# Substitutions in a nanobody directed at a Burkholderia acyl carrier protein

Target, acyl carrier protein from Burkholderia: MEIEKSIAEFLKRNSGSDEIISADDVFRSGLVNSLFAMQIVMFVQREFEIVISDADLTIDNFKNFEAIVDLVRRKRGGRVVTA

Starting nanobody (both chains are numbered sequentially, without antibody-specific numbering): EVQLQESGGGLVQAGGSLRLSCAASGSTISGSVMGWYRQAPGKQREVVAVINNEGLTLYVDSVKGRFTISRDNAKNTVYLQMNSLKPEDTAVYYCNVPYGNNPDYGEWGKGTLVTVSS

Predicted structure:
Amino acid sequence: MEIEKSIAEFLKRNSGSDEIISADDVFRSGLVNSLFAMQIVMFVQREFEIVISDADLTIDNFKNFEAIVDLVRRKRGGRVVTA
Amino acid sequence: EVQLQESGGGLVQAGGSLRLSCAASGSTISGSVMGWYRQAPGKQREVVAVINNEGLTLYVDSVKGRFTISRDNAKNTVYLQMNSLKPEDTAVYYCNVPYGNNPDYGEWGKGTLVTVSS
């Protein structure tokens, strides 16, 4: 599965830290600031060709590596969550 | 060079509303990502809301649907509209402009206290 590898490489490259993969909350730990958060959103949409709805644009969906992977899997599963 | 000043905090009953302002001086922030953070006594600072230069926003789950971040680039100001306030929203609220992905680079305001009574 390419999703996990691509996300991990992006996070490590752009944070300069391997710790970002294992952190429980990258915002509370200070590994990700507001600018990096927006870069993650844009990377995920471009790299995996998905649209993240307003309902999914939450800090908690990007709080750690596993959350980001889970979000991408939900959006790429081909299932459109209606209202 | 950028100086940030928050205002609009105060004491409010649960269910009430407040509007925070973050006025920037020294440089324009129109091209910048801006964030609101909060820190309750004895707690770690947490991100509340983020807005980029194009108006894309992110919120922490606990405030989504209740808080709205916005910007007025002509006034060099970022706002946080806080509705349906709860006692757990009590904190000092800070605005921030990052200069890069390194969390040590950026400017923070001095903070504005929001107290929500039950």
């Amino acid at each position: 599965m390419e999703i996990e590898k691509s996300i991990a490489e992006f996070l490590k490259r752009n944070s300069g830290s391997d710790e970002i993969i294992s952190a429980d909350d990258v915002f509370r730990s200070g590994l990700v600031n507001s600018l990096f958060a927006m870069q993650i959103v844009m990377f995920v949409q471009r790299e995996f060709e998905i649209v993240i709805s307003d309902a999914d644009l939450t800090i908690d969906n990007f709080k750690n590596f596993e959350a980001i992977v889970d979000l991408v899997r939900r959006k790429r599963g081909g299932r459109v969550v209606t209202a | 060079e950028v100086q940030l000043q928050e205002s609009g905090g105060g004491l409010v009953q649960a269910g009430g509303s407040l509007r925070l302002s973050c006025a920037a001086s020294g440089s324009t922030i129109s091209g910048s990502v801006m964030g609101w953070y909060r820190q309750a006594p004895g707690k770690q600072r947490e991100v509340v809301a983020v807005i980029n230069n194009e108006g894309l926003t992110l919120y922490v789950d606990s405030v989504k649907g209740r808080f709205t971040i916005s910007r007025d680039n002509a006034k060099n100001t970022v706002y946080l509209q806080m509705n349906s306030l709860k006692p757990e929203d009590t904190a000092v609220y800070y605005c921030n402009v990052p200069y890069g992905n390194n969390p040590d680079y950026g400017e923070w305001g001095k903070g504005t206290l929001v107290t929500v009574s039950s």

All structures and outcomes here were computed, and no affinity was measured.

## 1. T28S, Y99R and N101P

The variant combining T28S, Y99R and N101P was predicted to bind much more weakly than the starting design, and no reliable binding mode emerged. Binder T28 and Y99 had made no persistent target contact. N101, in CDR3, had lain against target F36 and hydrogen-bonded to Q39 and the backbone of N14. Proline cannot donate hydrogen bonds and constrains a loop, which made N101P a plausible cause, although it was not tested alone.

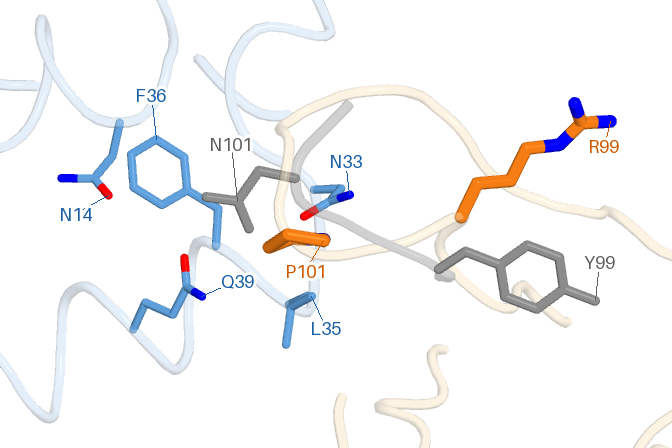
Binder N101P and Y99R, with old side chains in gray, new ones in orange, and target N14, N33, L35, F36 and Q39 in blue. Throughout, dashed lines are the polar contacts of just the one model drawn; the text counts only contacts that most of the models share.

## 2. V50I

V50I was expected to enhance affinity, and this variant became the best design so far. The CDR2 valine had rested against target S34 and M38. Isoleucine, also branched but longer by one carbon, kept those contacts and reached target I59. The added nonpolar contact apparently outweighed the loss of a hydrogen bond from binder Y37 to the backbone of target S34.

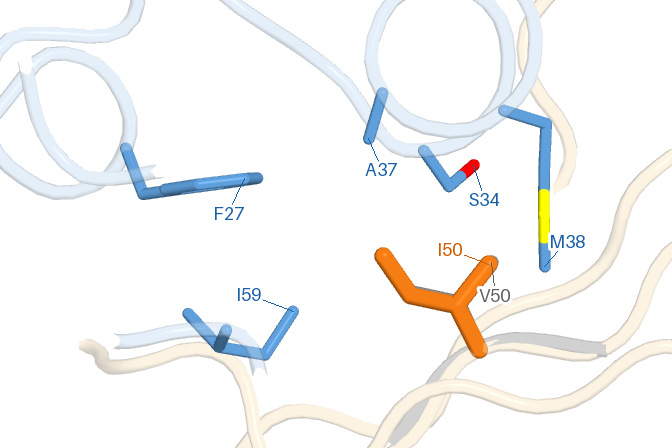
Binder V50I beside target F27, S34, A37, M38 and I59.

## 3. L58N, Y59N and P103Q

Together, L58N, Y59N and P103Q were expected to reduce affinity sharply relative to the V50I design, leaving the complex without a dependable model. Binder L58, in CDR2, had nestled among target M38, V41, L57, T58, I59 and F62. Its neighbor Y59 had shared a backbone hydrogen bond with target I59, while CDR3 P103 had touched target G30. A polar amide seemed ill suited to the largely hydrophobic surroundings of position 58, though the three effects could not be separated.

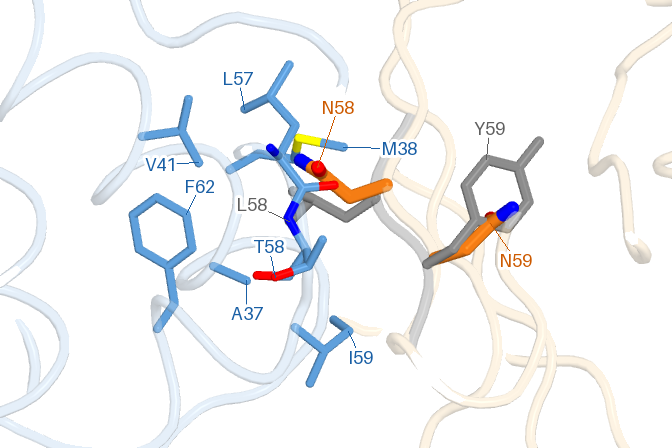
Binder L58N and Y59N, overlaid on the earlier pose, near target M38, V41, L57, I59 and F62.

## 4. V33L

With V33L alone, the nanobody was predicted to bind far more weakly. The CDR1 valine had fitted against target S34, L35 and M38, whereas the leucine variant could not be placed with confidence. Both residues are hydrophobic, so shape was the likelier problem: leucine is longer and branches farther from the backbone.

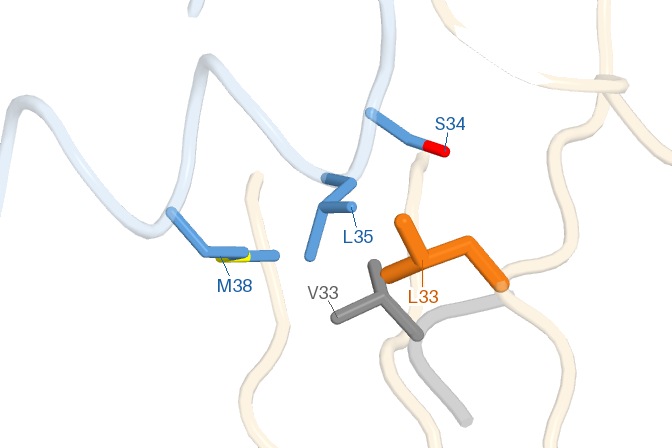
Binder V33L beside target S34, L35 and M38.

## 5. L58A

L58A was expected to reduce affinity greatly, and it yielded no trustworthy complex. Alanine's methyl group could hardly span the surface that leucine had covered, from target M38 and V41 to I59 and F62. This single substitution suggested that binder L58 was an anchor, and that nonpolar character without sufficient bulk was not enough.

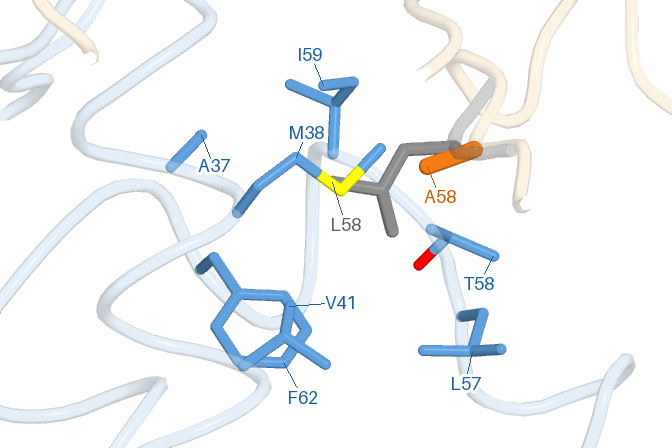
Binder L58A, superimposed on the earlier pose, with target M38, V41, L57, T58, I59 and F62.

## 6. L56F

The L56F variant was predicted to bind more weakly than the best design so far. The CDR2 leucine had contacted target M38, but phenylalanine lay against target V41 and L57 instead. Binder L58 also lost its contact with M38. The rigid ring thus seemed to gain new neighbors at the expense of the fit around the target methionine.

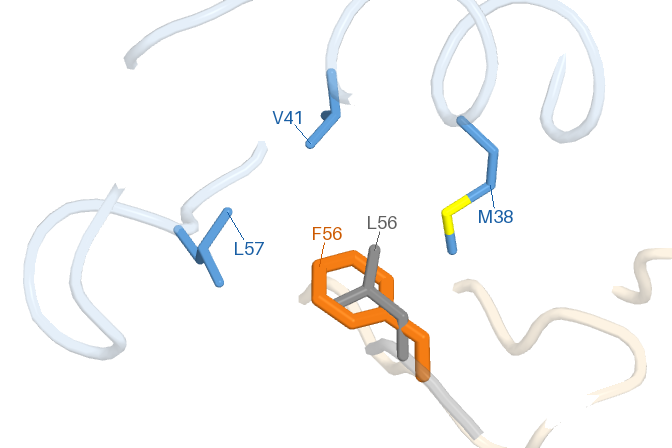
Binder L56F beside target M38, V41 and L57.

## 7. I50V, L56M and N101L

Combining I50V, L56M and N101L was expected to reduce affinity. The return to valine at binder position 50 gave up the contact with target I59, while M56 kept target M38 and added V41. L101 traded the asparagine's hydrogen bonds for close contact with target N14, L35, F36 and Q39. Undoing the favorable V50I probably contributed, so the result said little about the other two substitutions.

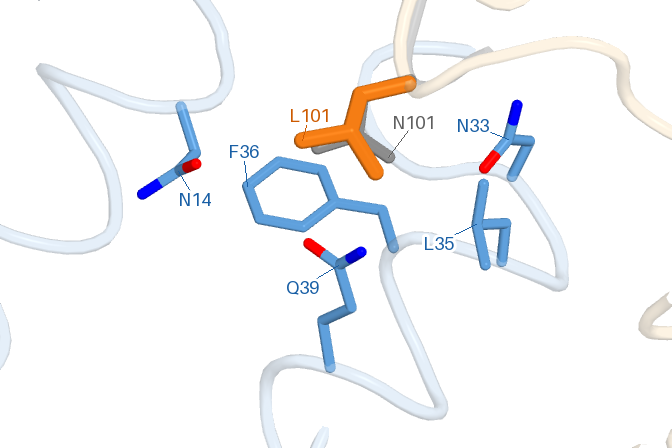
Binder N101L among target N14, N33, L35, F36 and Q39.

## 8. V33A, Y59D and P103V

A variant carrying V33A, Y59D and P103V was predicted to bind much more weakly. Binder A33 still met target S34 and L35 but fell short of M38, and D59 preserved the backbone hydrogen bond to target I59. In CDR3, V103 contacted target S15 in place of G30, and Y105 settled against target N33 while G100 lost its hydrogen bond to that residue. Poorer filling at position 33, the altered loop contacts and the new charge could each have mattered.

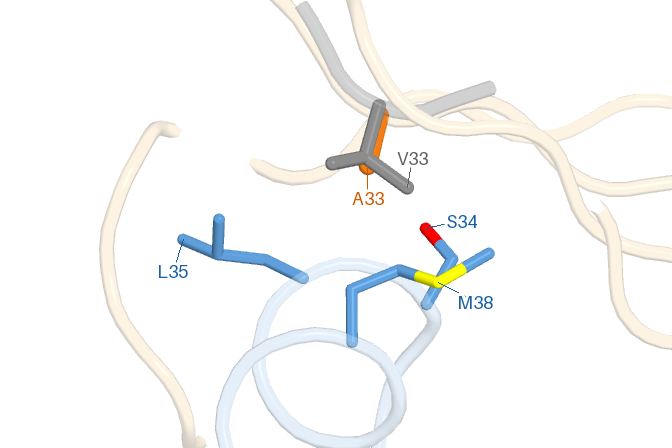
Binder V33A beside target S34, L35 and M38.

## 9. G35L, L56A and N101L

The substitutions G35L, L56A and N101L were expected to reduce affinity severely, and the model did not settle on a credible arrangement. Binder G35, in CDR1, had only grazed target S34, but a leucine there may have required space that was unavailable. L56A shortened a side chain that had met target M38, and N101L removed the amide that had bonded to target N14 and Q39. Their separate contributions remained unknown.

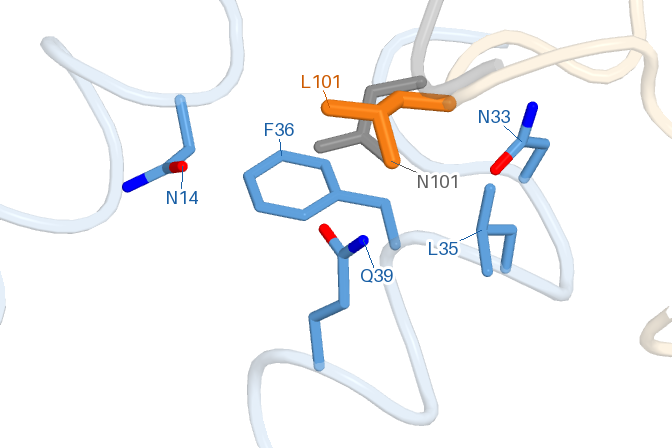
Binder N101L, placed on the earlier pose, with target N14, N33, L35, F36 and Q39.

## 10. V33Y

On its own, V33Y was predicted to make the nanobody bind far more weakly, with no convincing orientation on the target. Tyrosine put a large ring where valine had met target S34, L35 and M38. Taken with V33L, this suggested a snug site with little room for a larger residue.

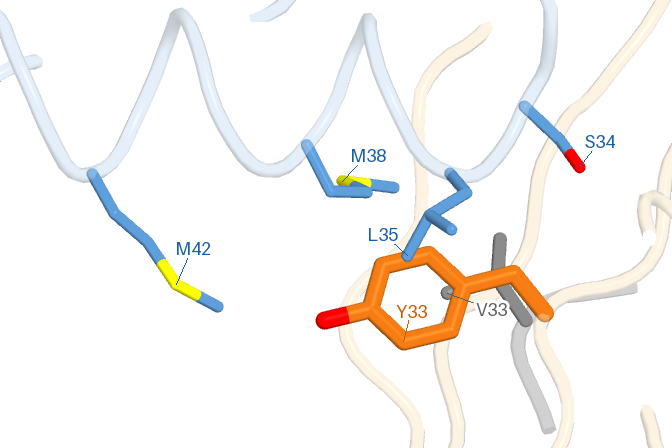
Binder V33Y near target S34, L35, M38 and M42.

## 11. V33M, T57W and L58M

V33M, T57W and L58M were together expected to reduce affinity steeply, and the resulting complex was too uncertain to interpret. Methionine lengthened the side chain facing target S34, L35 and M38, and it replaced the branched anchor at binder position 58 with a flexible one. Tryptophan added bulk where binder T57 had merely brushed target M38 and L57. Earlier results at position 33 made V33M a suspect without clearing the others.

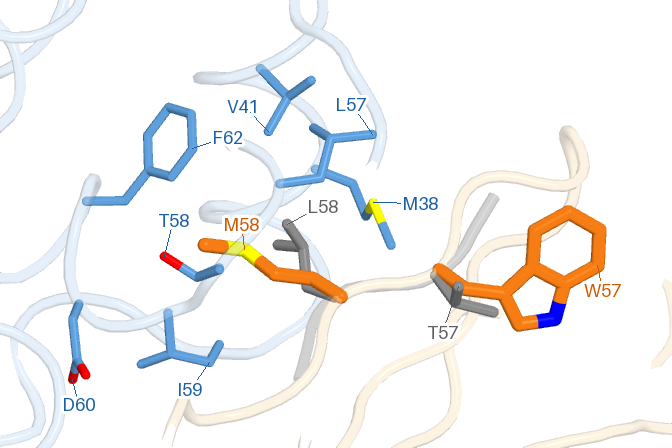
Binder L58M and T57W, overlaid on the earlier pose, near target M38, V41, L57, I59 and F62.

## 12. E54S, Y59L and N101M

The variant with E54S, Y59L and N101M was predicted to bind more tightly, and all three substitutions joined V50I in the best design so far. Binder position 54, in CDR2, had no lasting target contact before or after. L59 kept the hydrogen bond to target I59, which needed only backbone atoms. M101 exchanged the asparagine's hydrogen bonds for contact with target N14, L35, F36 and Q39.

A flexible, nonpolar side chain plausibly suited target L35 and F36. However, leucine had reached the same residues in variant 7, which fared differently, and none of the three substitutions was isolated, so the gain belonged to the set.

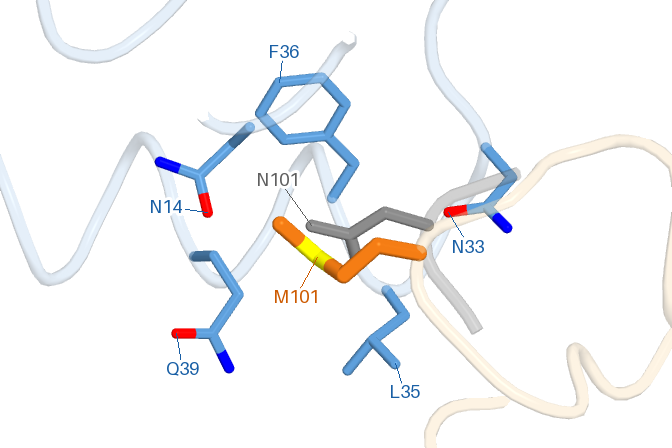
Binder N101M among target N14, N33, L35, F36 and Q39.

## 13. L58N, M101L and P103V

Introduced into this new background, L58N, M101L and P103V were expected to reduce affinity drastically, and no well-defined complex was found. Asparagine again displaced the leucine from the hydrophobic patch around target M38, I59 and F62. The CDR3 substitutions altered the residues facing target L35 and F36 (M101) and target G30 (P103). Given the L58A result, losing the anchor may have been sufficient.

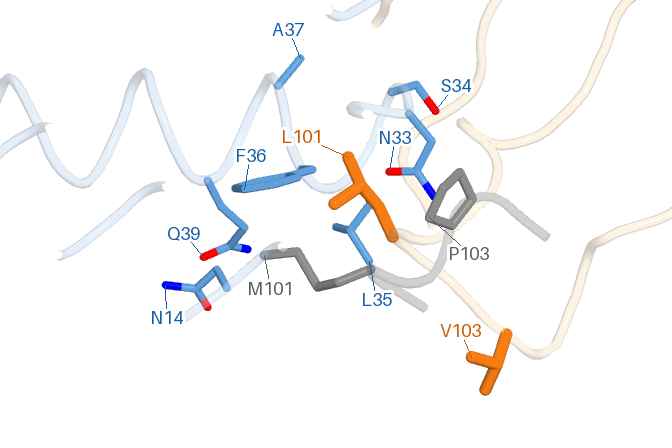
Binder M101L and P103V, superimposed on the earlier pose, near target N14, N33, L35, F36 and Q39.

## 14. T57E, L58D and P98V

With T57E, L58D and P98V, the nanobody was predicted to bind much more weakly, and its placement became unreliable. Binder T57 had been marginal to the interface, whereas L58 had lain in the hydrophobic patch and CDR3 P98 had rested on target L35. Burying a carboxylate without a partner is costly, so aspartate at position 58 was a likely liability. The adjacent glutamate and the lost proline may have added to it.

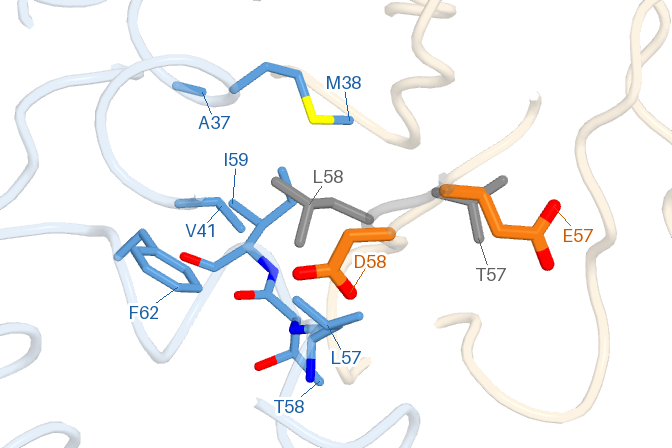
Binder L58D and T57E, placed on the earlier pose, near target M38, V41, L57, I59 and F62.

## 15. T28S

T28S was expected to leave affinity essentially unchanged and was not carried forward. Neither threonine nor serine at this CDR1 position engaged the target consistently. This pointed toward Y99R or N101P as the source of the loss in variant 1, although the background had since changed.

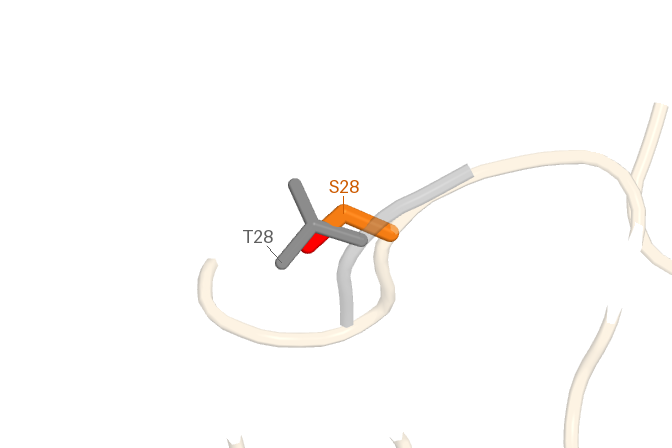
Binder T28S, with no target residue near enough to be drawn.

## 16. N52A, T57S and P103V

The combination of N52A, T57S and P103V was predicted to bind more weakly. In CDR2, A52 still contacted target M38 as asparagine had, and S57 remained at the fringe of target M38 and L57. V103 gave up proline's contact with target G30 and only skimmed N33, which binder Y105 now lay against. Losing proline's restraint on CDR3 may have mattered, but these modest contact changes did not identify a cause.

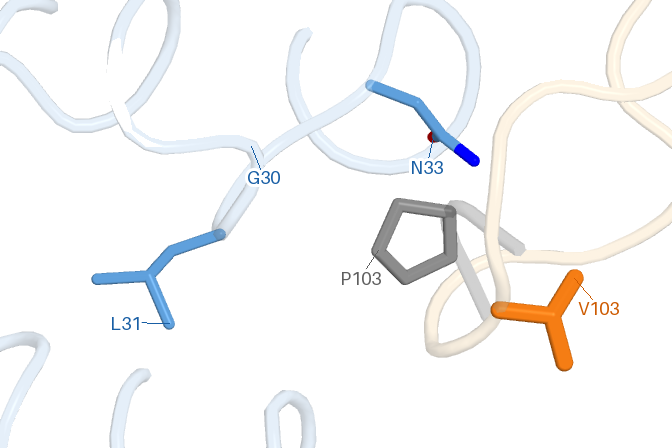
Binder P103V near target G30, L31 and N33.

## 17. N52L

N52L by itself was expected to reduce affinity by a wide margin, and it left no believable binding mode. Binder N52 had contacted target M38, seemingly a good partner for leucine, so that contact did not explain the result. The compact, polar asparagine may have fitted the space or supported CDR2 in a way that leucine could not.

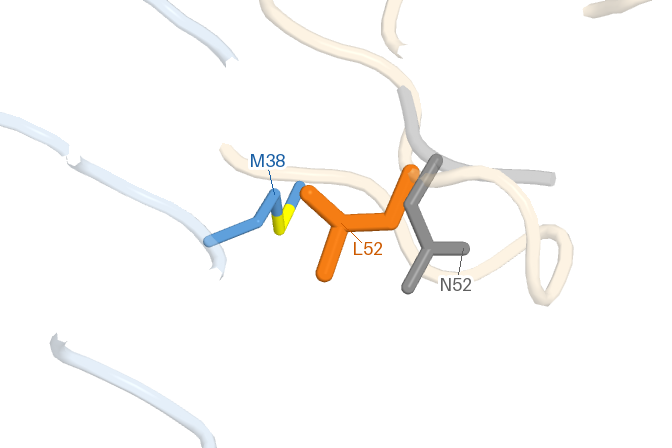
Binder N52L, overlaid on the earlier pose, beside target M38.

## 18. I51E, L58N and P103G

The variant bearing I51E, L58N and P103G was predicted to bind far more weakly and could not be positioned reliably. Binder I51 had scarcely met target M38, but this residue usually points into a nanobody's core, where a charge is unfavorable. L58N again removed the hydrophobic anchor, and glycine replaced the rigid proline beside target G30. Any of the three could have contributed.

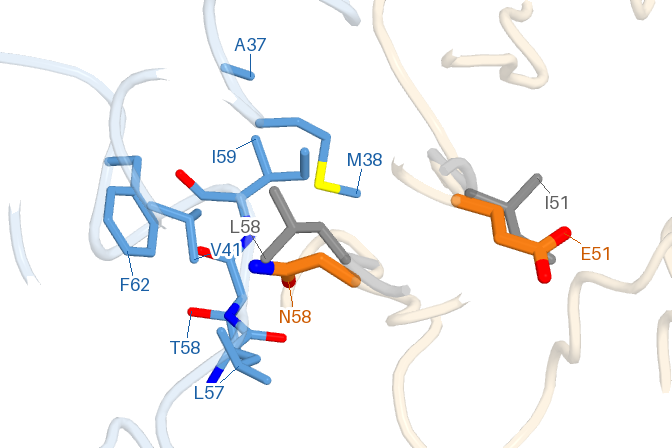
Binder L58N and I51E, superimposed on the earlier pose, near target M38, V41, L57, I59 and F62.

## 19. Y105D

Y105D was predicted to bind about as tightly as the best design so far and was not retained. The CDR3 tyrosine had made no stable target contact, and aspartate only brushed target N33, while binder P103 gained a contact with target L31. The position apparently tolerated a very different side chain because it lay at the edge of the interface.

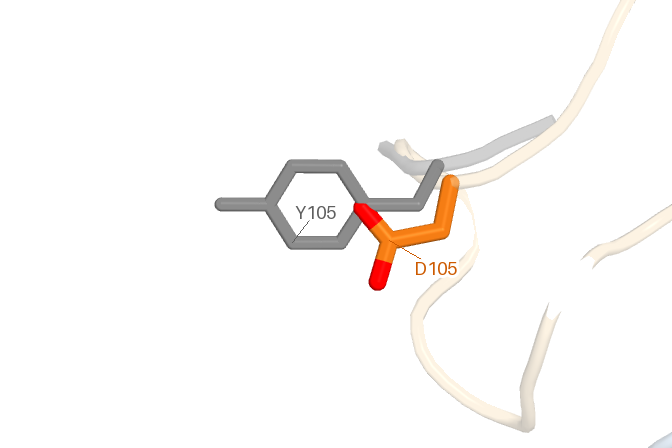
Binder Y105D, with no target residue within drawing range.

## The final design

The best design overall was variant 12, carrying V50I, E54S, Y59L and N101M. It was predicted to bind much more tightly than the starting nanobody, although its interface was modelled with only moderate confidence.

Final sequence: EVQLQESGGGLVQAGGSLRLSCAASGSTISGSVMGWYRQAPGKQREVVAIINNSGLTLLVDSVKGRFTISRDNAKNTVYLQMNSLKPEDTAVYYCNVPYGMNPDYGEWGKGTLVTVSS

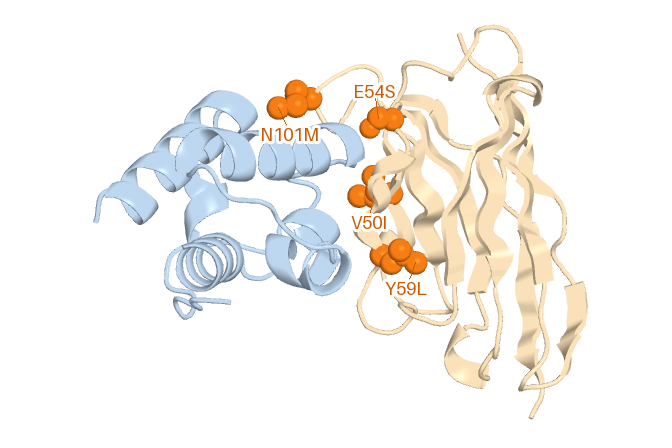
The final complex, with the target in pale blue, the binder in pale orange, and side chains that differ from the start as orange spheres.

## What this target wants from a binder

The predictions favored closely fitted nonpolar side chains against the helical surface around target L35, M38 and I59. They preferred leucine at binder position 58 to cover the patch from target M38 to F62, isoleucine at 50 to link target S34, M38 and I59, and a compact valine at 33. Beside target M38, they favored keeping binder N52 and L56. Methionine at 101, facing target L35 and F36, was supported only in combination with E54S and Y59L.

Around this center, the final model retained a salt bridge from binder E46 to target R28. Hydrogen bonds ran from the backbones of binder L59 and G100 to target I59 and N33, and from binder K64 to the backbone of target D54 and L57. Binder V47 and V60 added nonpolar contact with target I59. These interactions were not tested individually.

The predictions argued against enlarging position 33, shrinking position 58, or placing leucine at 52 or phenylalanine at 56. Polar residues at 58 and replacements for P98 or P103 also accompanied weaker predicted binding, though only in combinations. Peripheral positions 28 and 105 tolerated the substitutions tried but offered no predicted gain.